# Mutations in a minibinder designed against an OmpH family protein

The target is an OmpH family outer membrane protein from a Saprospiraceae bacterium, or possibly one domain of it: MKHLFMVFFLFFIGFTMNGQKNITFINQQVENLEIQLVKKGEHLKLTTLQLEELSKIFNEKFERVQTVLAKYSVKSEVSKEMTKIEDEFTPKVESILTFNQRLALHNERKKPVKSSLE

The starting design is a 66-residue minibinder: NSSESSSDKVWRILSRLQILAYIAKQNGGKNISPHLEELIADLEEALKKNGVTPEEIKKFLEKFLQ

Structure prediction before any mutation:
Amino acid sequence: MKHLFMVFFLFFIGFTMNGQKNITFINQQVENLEIQLVKKGEHLKLTTLQLEELSKIFNEKFERVQTVLAKYSVKSEVSKEMTKIEDEFTPKVESILTFNQRLALHNERKKPVKSSLE
Amino acid sequence: NSSESSSDKVWRILSRLQILAYIAKQNGGKNISPHLEELIADLEEALKKNGVTPEEIKKFLEKFLQ
């Protein structure tokens, strides 16, 4: 009983640690989104609840990309599947944001390419 | 989605590049390198078509791919 519980517990810890390898990258993706939002004002920064929900969404997106790369090797097939993922997850992200946050994000992304690089 | 602005195209390429570059760093890069090389070339071409100089592209890529 104790030994079976220990084996199960060690398996659970190992699984959790693998999932956590991507946490820094996921946090960086959420932070990059926040940087775009706050260019229009500090009041547009993400709330704690928004950060948590966006982290879940970005982690799901990331896992879907890994599945695509494990399944496909041809460039055109990977590109098609990436487009499907992007089209699926953009509305999910936007549904977490307020109207003013979405407006700020869309205005930031409408800038001419050259000014977007600044 | 079927009609994408030049700015939207650059943004899409950048988003893909971030994810694929990260996965490549985790796995040592060999299985994904051709996809990354093509995405970087596509990004450079898109930036040049939008009036971005080679120096500005280099500076941006150094910052973005860290």

The site is largely helical. The binder's first helix lies across a hydrophobic patch formed by target Phe25, Phe62, Val65 and Leu69, and offers two arginines to the acidic target residues Glu86 and Asp87. Other binder residues reach target Lys75, Val113 and Leu117.

Nothing here was measured: all structures and effects on binding are a model's predictions. Each variant mutates the binder and is compared with the baseline, the best design up to that point.

## Y22H/E38D

Y22H/E38D is expected to help greatly, and becomes the baseline. In helix 1, Tyr22 packs against target Phe25 and Phe62 and hydrogen-bonds to the backbone of target Lys21. His22 keeps the packing but bonds to target Asn22 instead. In helix 2, the shorter Asp38 only grazes target Lys75, against which Glu38 rested. The binder shifts, adding contacts with target Leu69, Ser73 and Ser116. A compact polar ring may suit the edge of the aromatic patch, although either mutation could be responsible.

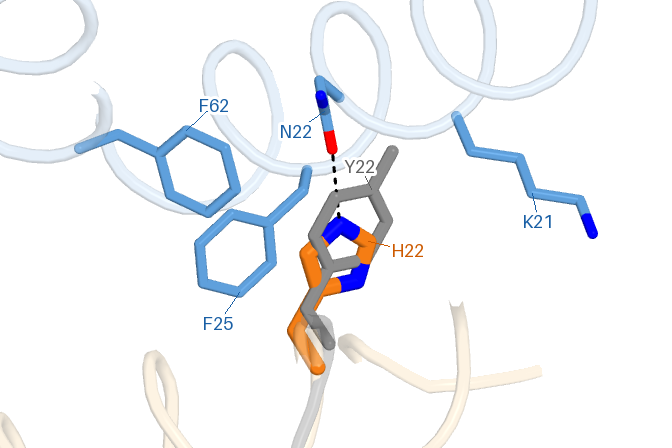
Y22H beside target Lys21, Asn22, Phe25 and Phe62, with the old side chain gray, the new one orange and the target's residues blue. Here and below, any dashes link polar atoms that lie close in one sampled model; the text counts only contacts that most of the models share.

## S5T/S7M

The predicted effect of S5T/S7M is strongly negative. Ser5, in a loop, has no steady contact, and Thr5 merely brushes target Arg109. Ser7 in helix 1 lightly touches target residues 109–111, whereas Met7 packs against target Arg109, Val113 and Ser116. The binder moves, and its Trp11 and Gln18 lose packing on target Ser116 and Phe25. The added bulk may displace the helix.

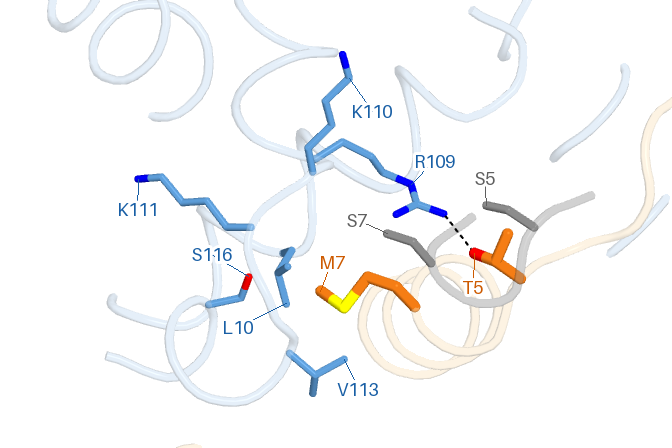
S7M and S5T with target Arg109, Lys110, Lys111, Val113 and Ser116.

## I19F/L20S

I19F/L20S is expected to hurt severely. Both positions lie in helix 1, where Ile19 sits among target Phe25, Lys61, Phe62 and Val65, and Leu20 covers target Leu69. The variant cannot be placed reliably, so its contacts are unknown. Phenylalanine may crowd the patch, while serine would remove hydrophobic cover.

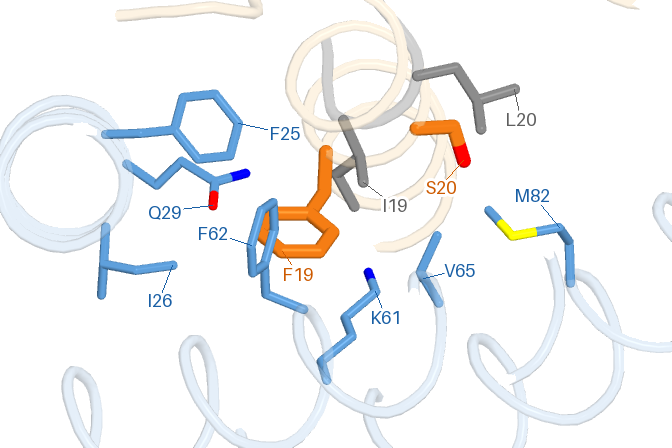
I19F/L20S laid onto the baseline pose, near target Phe25, Lys61, Phe62 and Val65.

## Q18R/F64A

For Q18R/F64A, the predicted effect is sharply negative. In the baseline, Gln18 of helix 1 lies against target Phe25, and Phe64 of helix 3 against target Asn32. No trustworthy binding arrangement emerges for the variant. Arginine brings a long, charged chain toward the hydrophobic patch and alanine deletes a large packing surface; either could be costly.

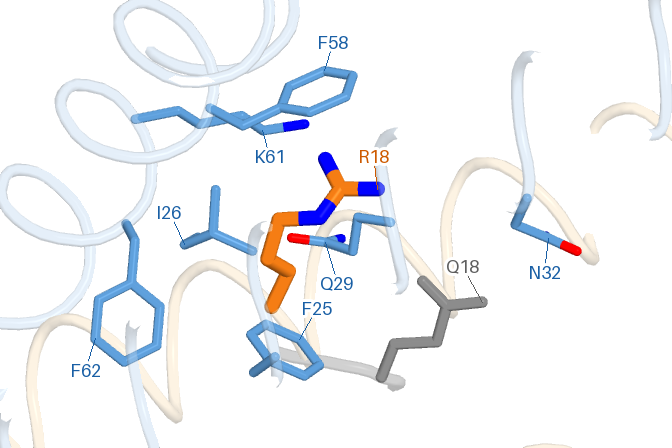
Q18R laid onto the baseline pose, near target Phe25, Gln29, Lys61 and Phe62.

## V10E/P34Q

V10E/P34Q is expected to hurt considerably. Val10 in helix 1 packs on target Val113, and the loop residue Pro34 on target Ser73. With both replaced, the binder's position is uncertain. Glutamate is a poor partner for valine, and losing proline may loosen the loop.

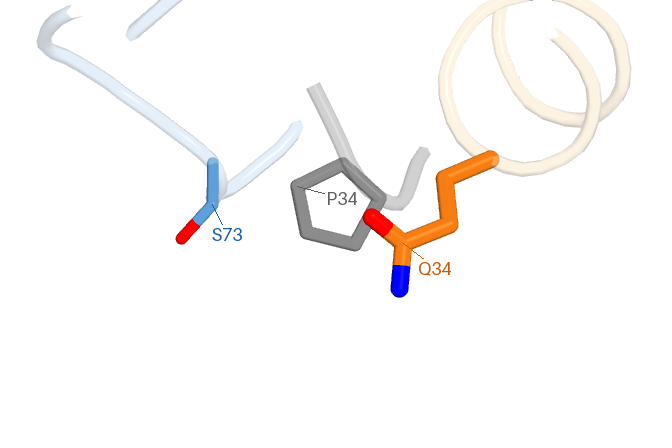
P34Q laid onto the baseline pose, beside target Ser73.

## N31F/I32V

The predicted effect of N31F/I32V is positive, and both mutations join the baseline. Neither Asn31 nor Phe31, in the loop after helix 1, holds a steady target contact. Ile32 packs against target Leu69 and Ala70, while the smaller Val32 only skims Leu69. The contacts do not explain the gain.

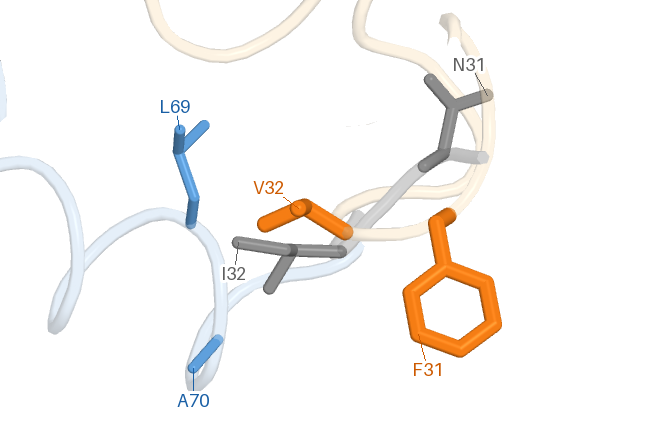
I32V and N31F with target Leu69 and Ala70.

## S5T/V52L

S5T/V52L is expected to hurt. Position 5 has no lasting contact with either side chain. In the loop before helix 3, Val52 touches target Val113, and Leu52 extends to target Lys114 too. The binder shifts, however, and its Gln26 lets go of target Asn18. Extra reach at one end of the interface may cost contact at the other.

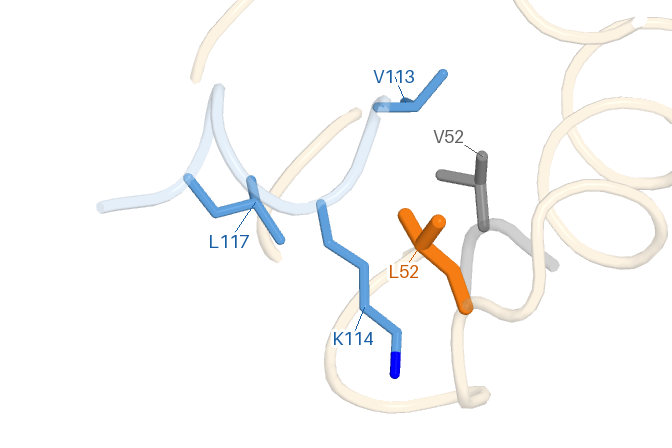
V52L, with the old binder laid onto the new pose, near target Val113, Lys114 and Leu117.

## N1S/G28P

N1S/G28P has a large negative predicted effect. Neither loop position contacts the target steadily, before or after. Elsewhere, some contacts form, but binder His35 loses its hydrogen bond to the backbone of target Ser73. Gly28 closely follows helix 1, and proline may forbid a backbone turn needed there, an explanation the contacts cannot confirm.

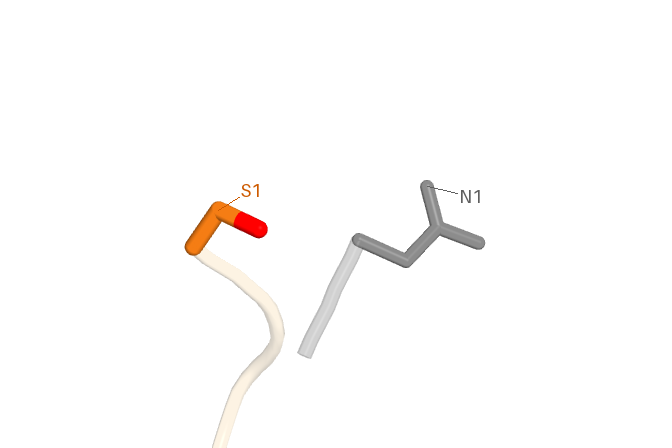
N1S, with the old binder laid onto the new pose and no target residue close enough to draw.

## N27K/H35L

N27K/H35L is expected to hurt badly. Asn27 in helix 1 hydrogen-bonds to target Asn18, whereas Lys27 only grazes target Gln66. In the loop, Leu35 packs on target Lys75 but cannot reproduce the bond from His35 to the target Ser73 backbone. The binder shifts, and its Gln26 also leaves target Asn18. These lost polar contacts plausibly outweigh a new salt bridge from binder Asp8 to target Arg109.

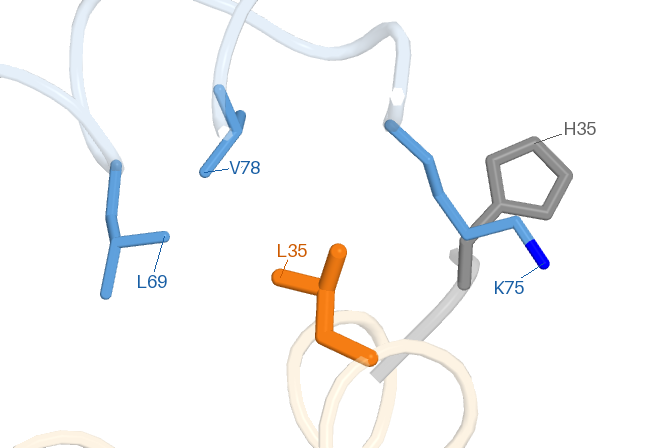
H35L, with the old binder laid onto the new pose, near target Leu69, Lys75 and Val78.

## S7M/E44R

With S7M/E44R, the predicted effect is strongly negative. Ser7 rests on target Lys110 in this baseline, while Met7 turns to target Val113. Position 44 in helix 2 lacks a steady contact with either charge. As the binder moves, its Ile19 loses target Lys61 and its Gln26 loses target Asn18. Methionine again accompanies a displaced binder, though the charge reversal may contribute.

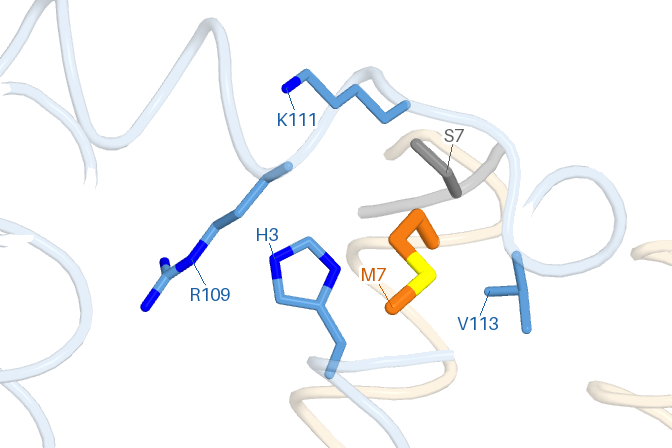
S7M, with the old binder laid onto the new pose, near target Arg109, Lys111 and Val113.

## S7M/W11Q

S7M/W11Q is expected to hurt substantially. Met7 trades the serine's contact with target Lys110 for packing on target Arg109, Val113 and Ser116. One helical turn along, Trp11 lies against target Gln36 and Arg109, whereas Gln11 scarcely reaches Arg109. The binder shifts, and its His35 and Leu39 release target Ser73 and Lys75. Methionine's packing apparently does not compensate for losing the broad indole ring, and may itself be harmful.

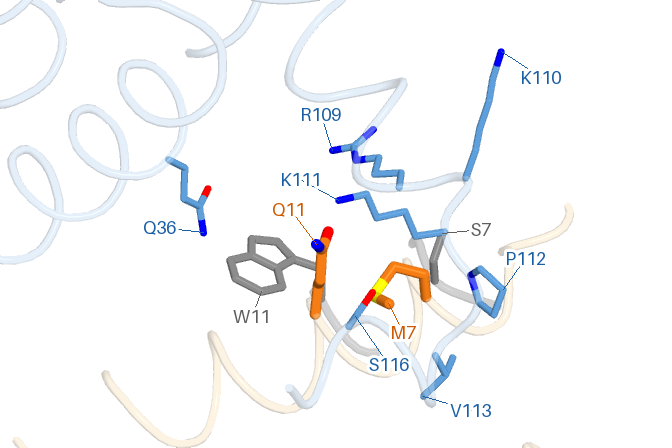
S7M/W11Q with target Gln36, Arg109, Lys110, Val113 and Ser116.

## S7L/H22F

The predicted effect of S7L/H22F is heavily negative. Leu7 contacts target Val113 in place of Lys110. Phe22 retains the packing of His22 on target Phe25 and Phe62 and adds target Phe12, but cannot hydrogen-bond to target Asn22. In the shifted complex, binder Arg12 loses its salt bridge to target Asp87, and binder Gln26 leaves target Asn18. Position 22 may need a polar ring, but bulk at position 7 could equally explain the result.

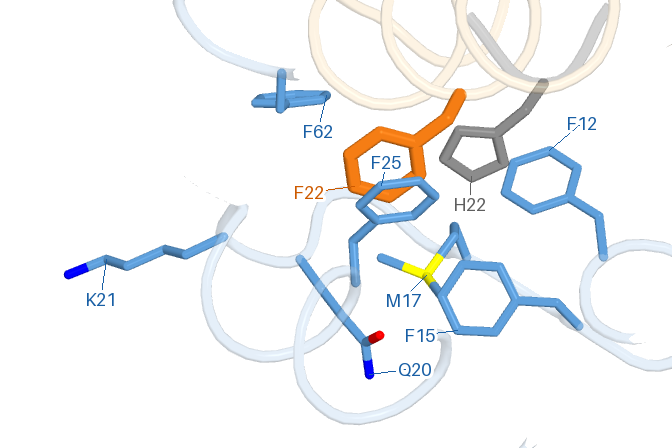
H22F with target Phe12, Lys21, Phe25 and Phe62.

## I19F/Q26H

I19F/Q26H is expected to hurt greatly. Ile19 fills the hydrophobic patch, and Gln26, further along helix 1, hydrogen-bonds to target Asn22 and the backbone of target Asn18. The variant has no dependable placement. Phenylalanine may again fit poorly, and histidine may lack the reach to bridge both asparagines.

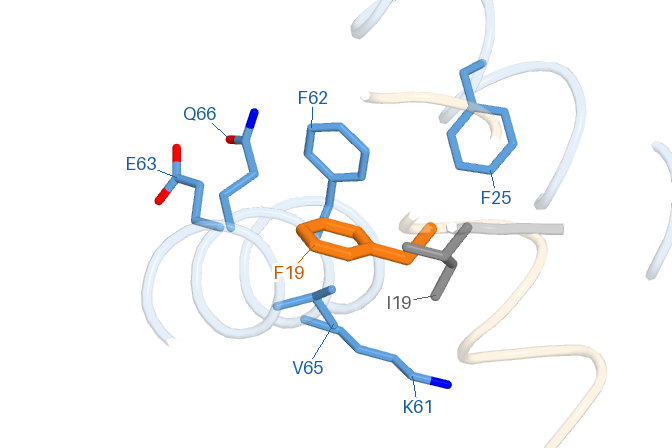
I19F laid onto the baseline pose, near target Phe25, Lys61, Phe62 and Val65.

## P34S/D42Q

P34S/D42Q has a negative predicted effect. Pro34 has no steady contact in this baseline, and Ser34 gains a hydrogen bond to target Lys75. In helix 2, however, neutral Gln42 gives up the salt bridge from Asp42 to that lysine. The binder moves, and its His35 and Leu39 lose target Ser73 and Lys75. The new bond may be a poor substitute for a charge pair and a rigid loop.

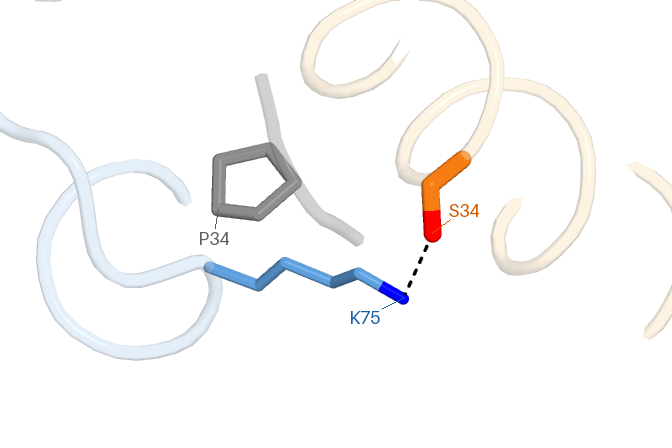
P34S, with the old binder laid onto the new pose, beside target Lys75.

## E56K/L65G

E56K/L65G is expected to hurt markedly. In helix 3, Glu56 packs on target Leu117 and Leu65 on target Phe25; neither replacement holds a contact. The binder shifts, and its Lys59 also leaves target Leu117. Helix 3 thus loses support at both ends, and glycine may also fray it.

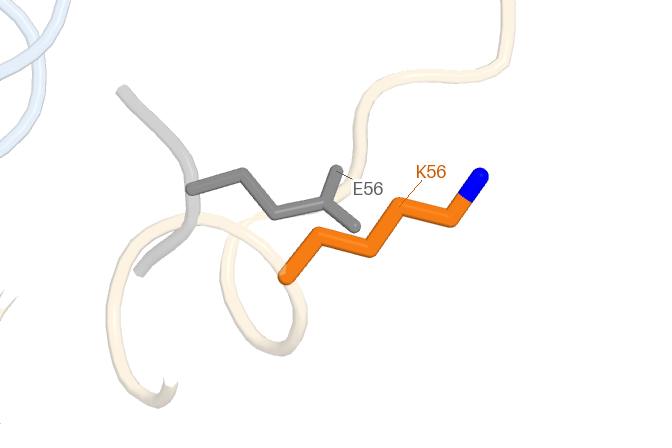
E56K, with the old binder laid onto the new pose and no target residue close enough to draw.

## I19T/L20V

The predicted effect of I19T/L20V is severely negative. Ile19 and Leu20 together cover the target patch from Phe25 to Leu69, and their smaller replacements yield no reliable complex. Threonine adds polarity to a nonpolar site, while valine shortens the reach toward target Leu69. Since pairs containing the larger Phe19 also fare poorly, shape probably matters alongside hydrophobicity.

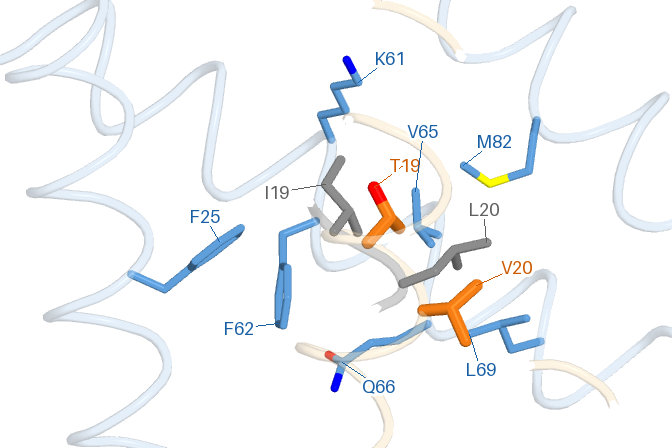
I19T/L20V laid onto the baseline pose, near target Phe25, Phe62, Val65 and Leu69.

## The best design

The best design carries Y22H/E38D and N31F/I32V. It is predicted to be far better than the starting design, and its interface is modelled with confidence: NSSESSSDKVWRILSRLQILAHIAKQNGGKFVSPHLEDLIADLEEALKKNGVTPEEIKKFLEKFLQ

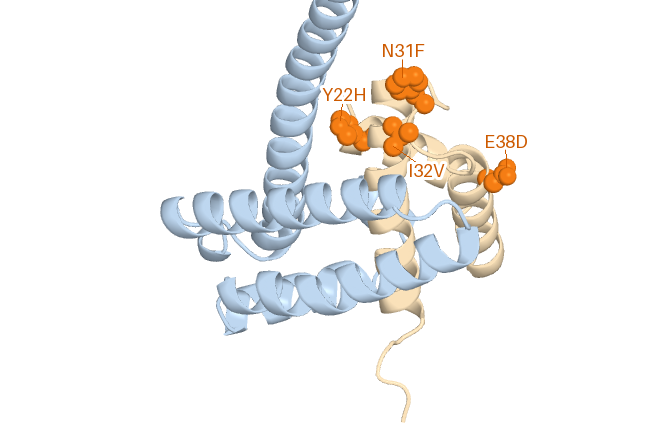
The final complex, with the target pale blue, the binder pale orange and the side chains that differ from the start as orange spheres.

## What the target wants from a binder

Because mutations come in pairs, preferences at single positions are inferences. The predictions favor an interface carried by helix 1, with aliphatic Ile19, Leu20 and Ile23 covering target Phe25, Phe62, Val65 and Leu69. At its edge, they favor polar side chains: binder His22, Gln26 and Asn27 hydrogen-bond with target Asn18 and Asn22. Binder Trp11 supplies a broad ring for target Gln36 and Arg109. Binder Arg12 and Arg16 pair with the target's acidic patch, though neither is mutated here.

Beyond helix 1, the predictions favor a hydrogen-bonding residue at binder position 35 for the target Ser73 backbone, an acid at 42 for target Lys75, and helix 3 packing on target Leu117, Asn32 and Phe25, including large hydrophobic residues at 64 and 65.

They disfavor bulky hydrophobic residues at binder position 7, resized or polar side chains at 19 and 20, and probably proline at 28 or its removal at 34. Added local packing repeatedly accompanies a worse prediction when the binder shifts and gives up contacts elsewhere.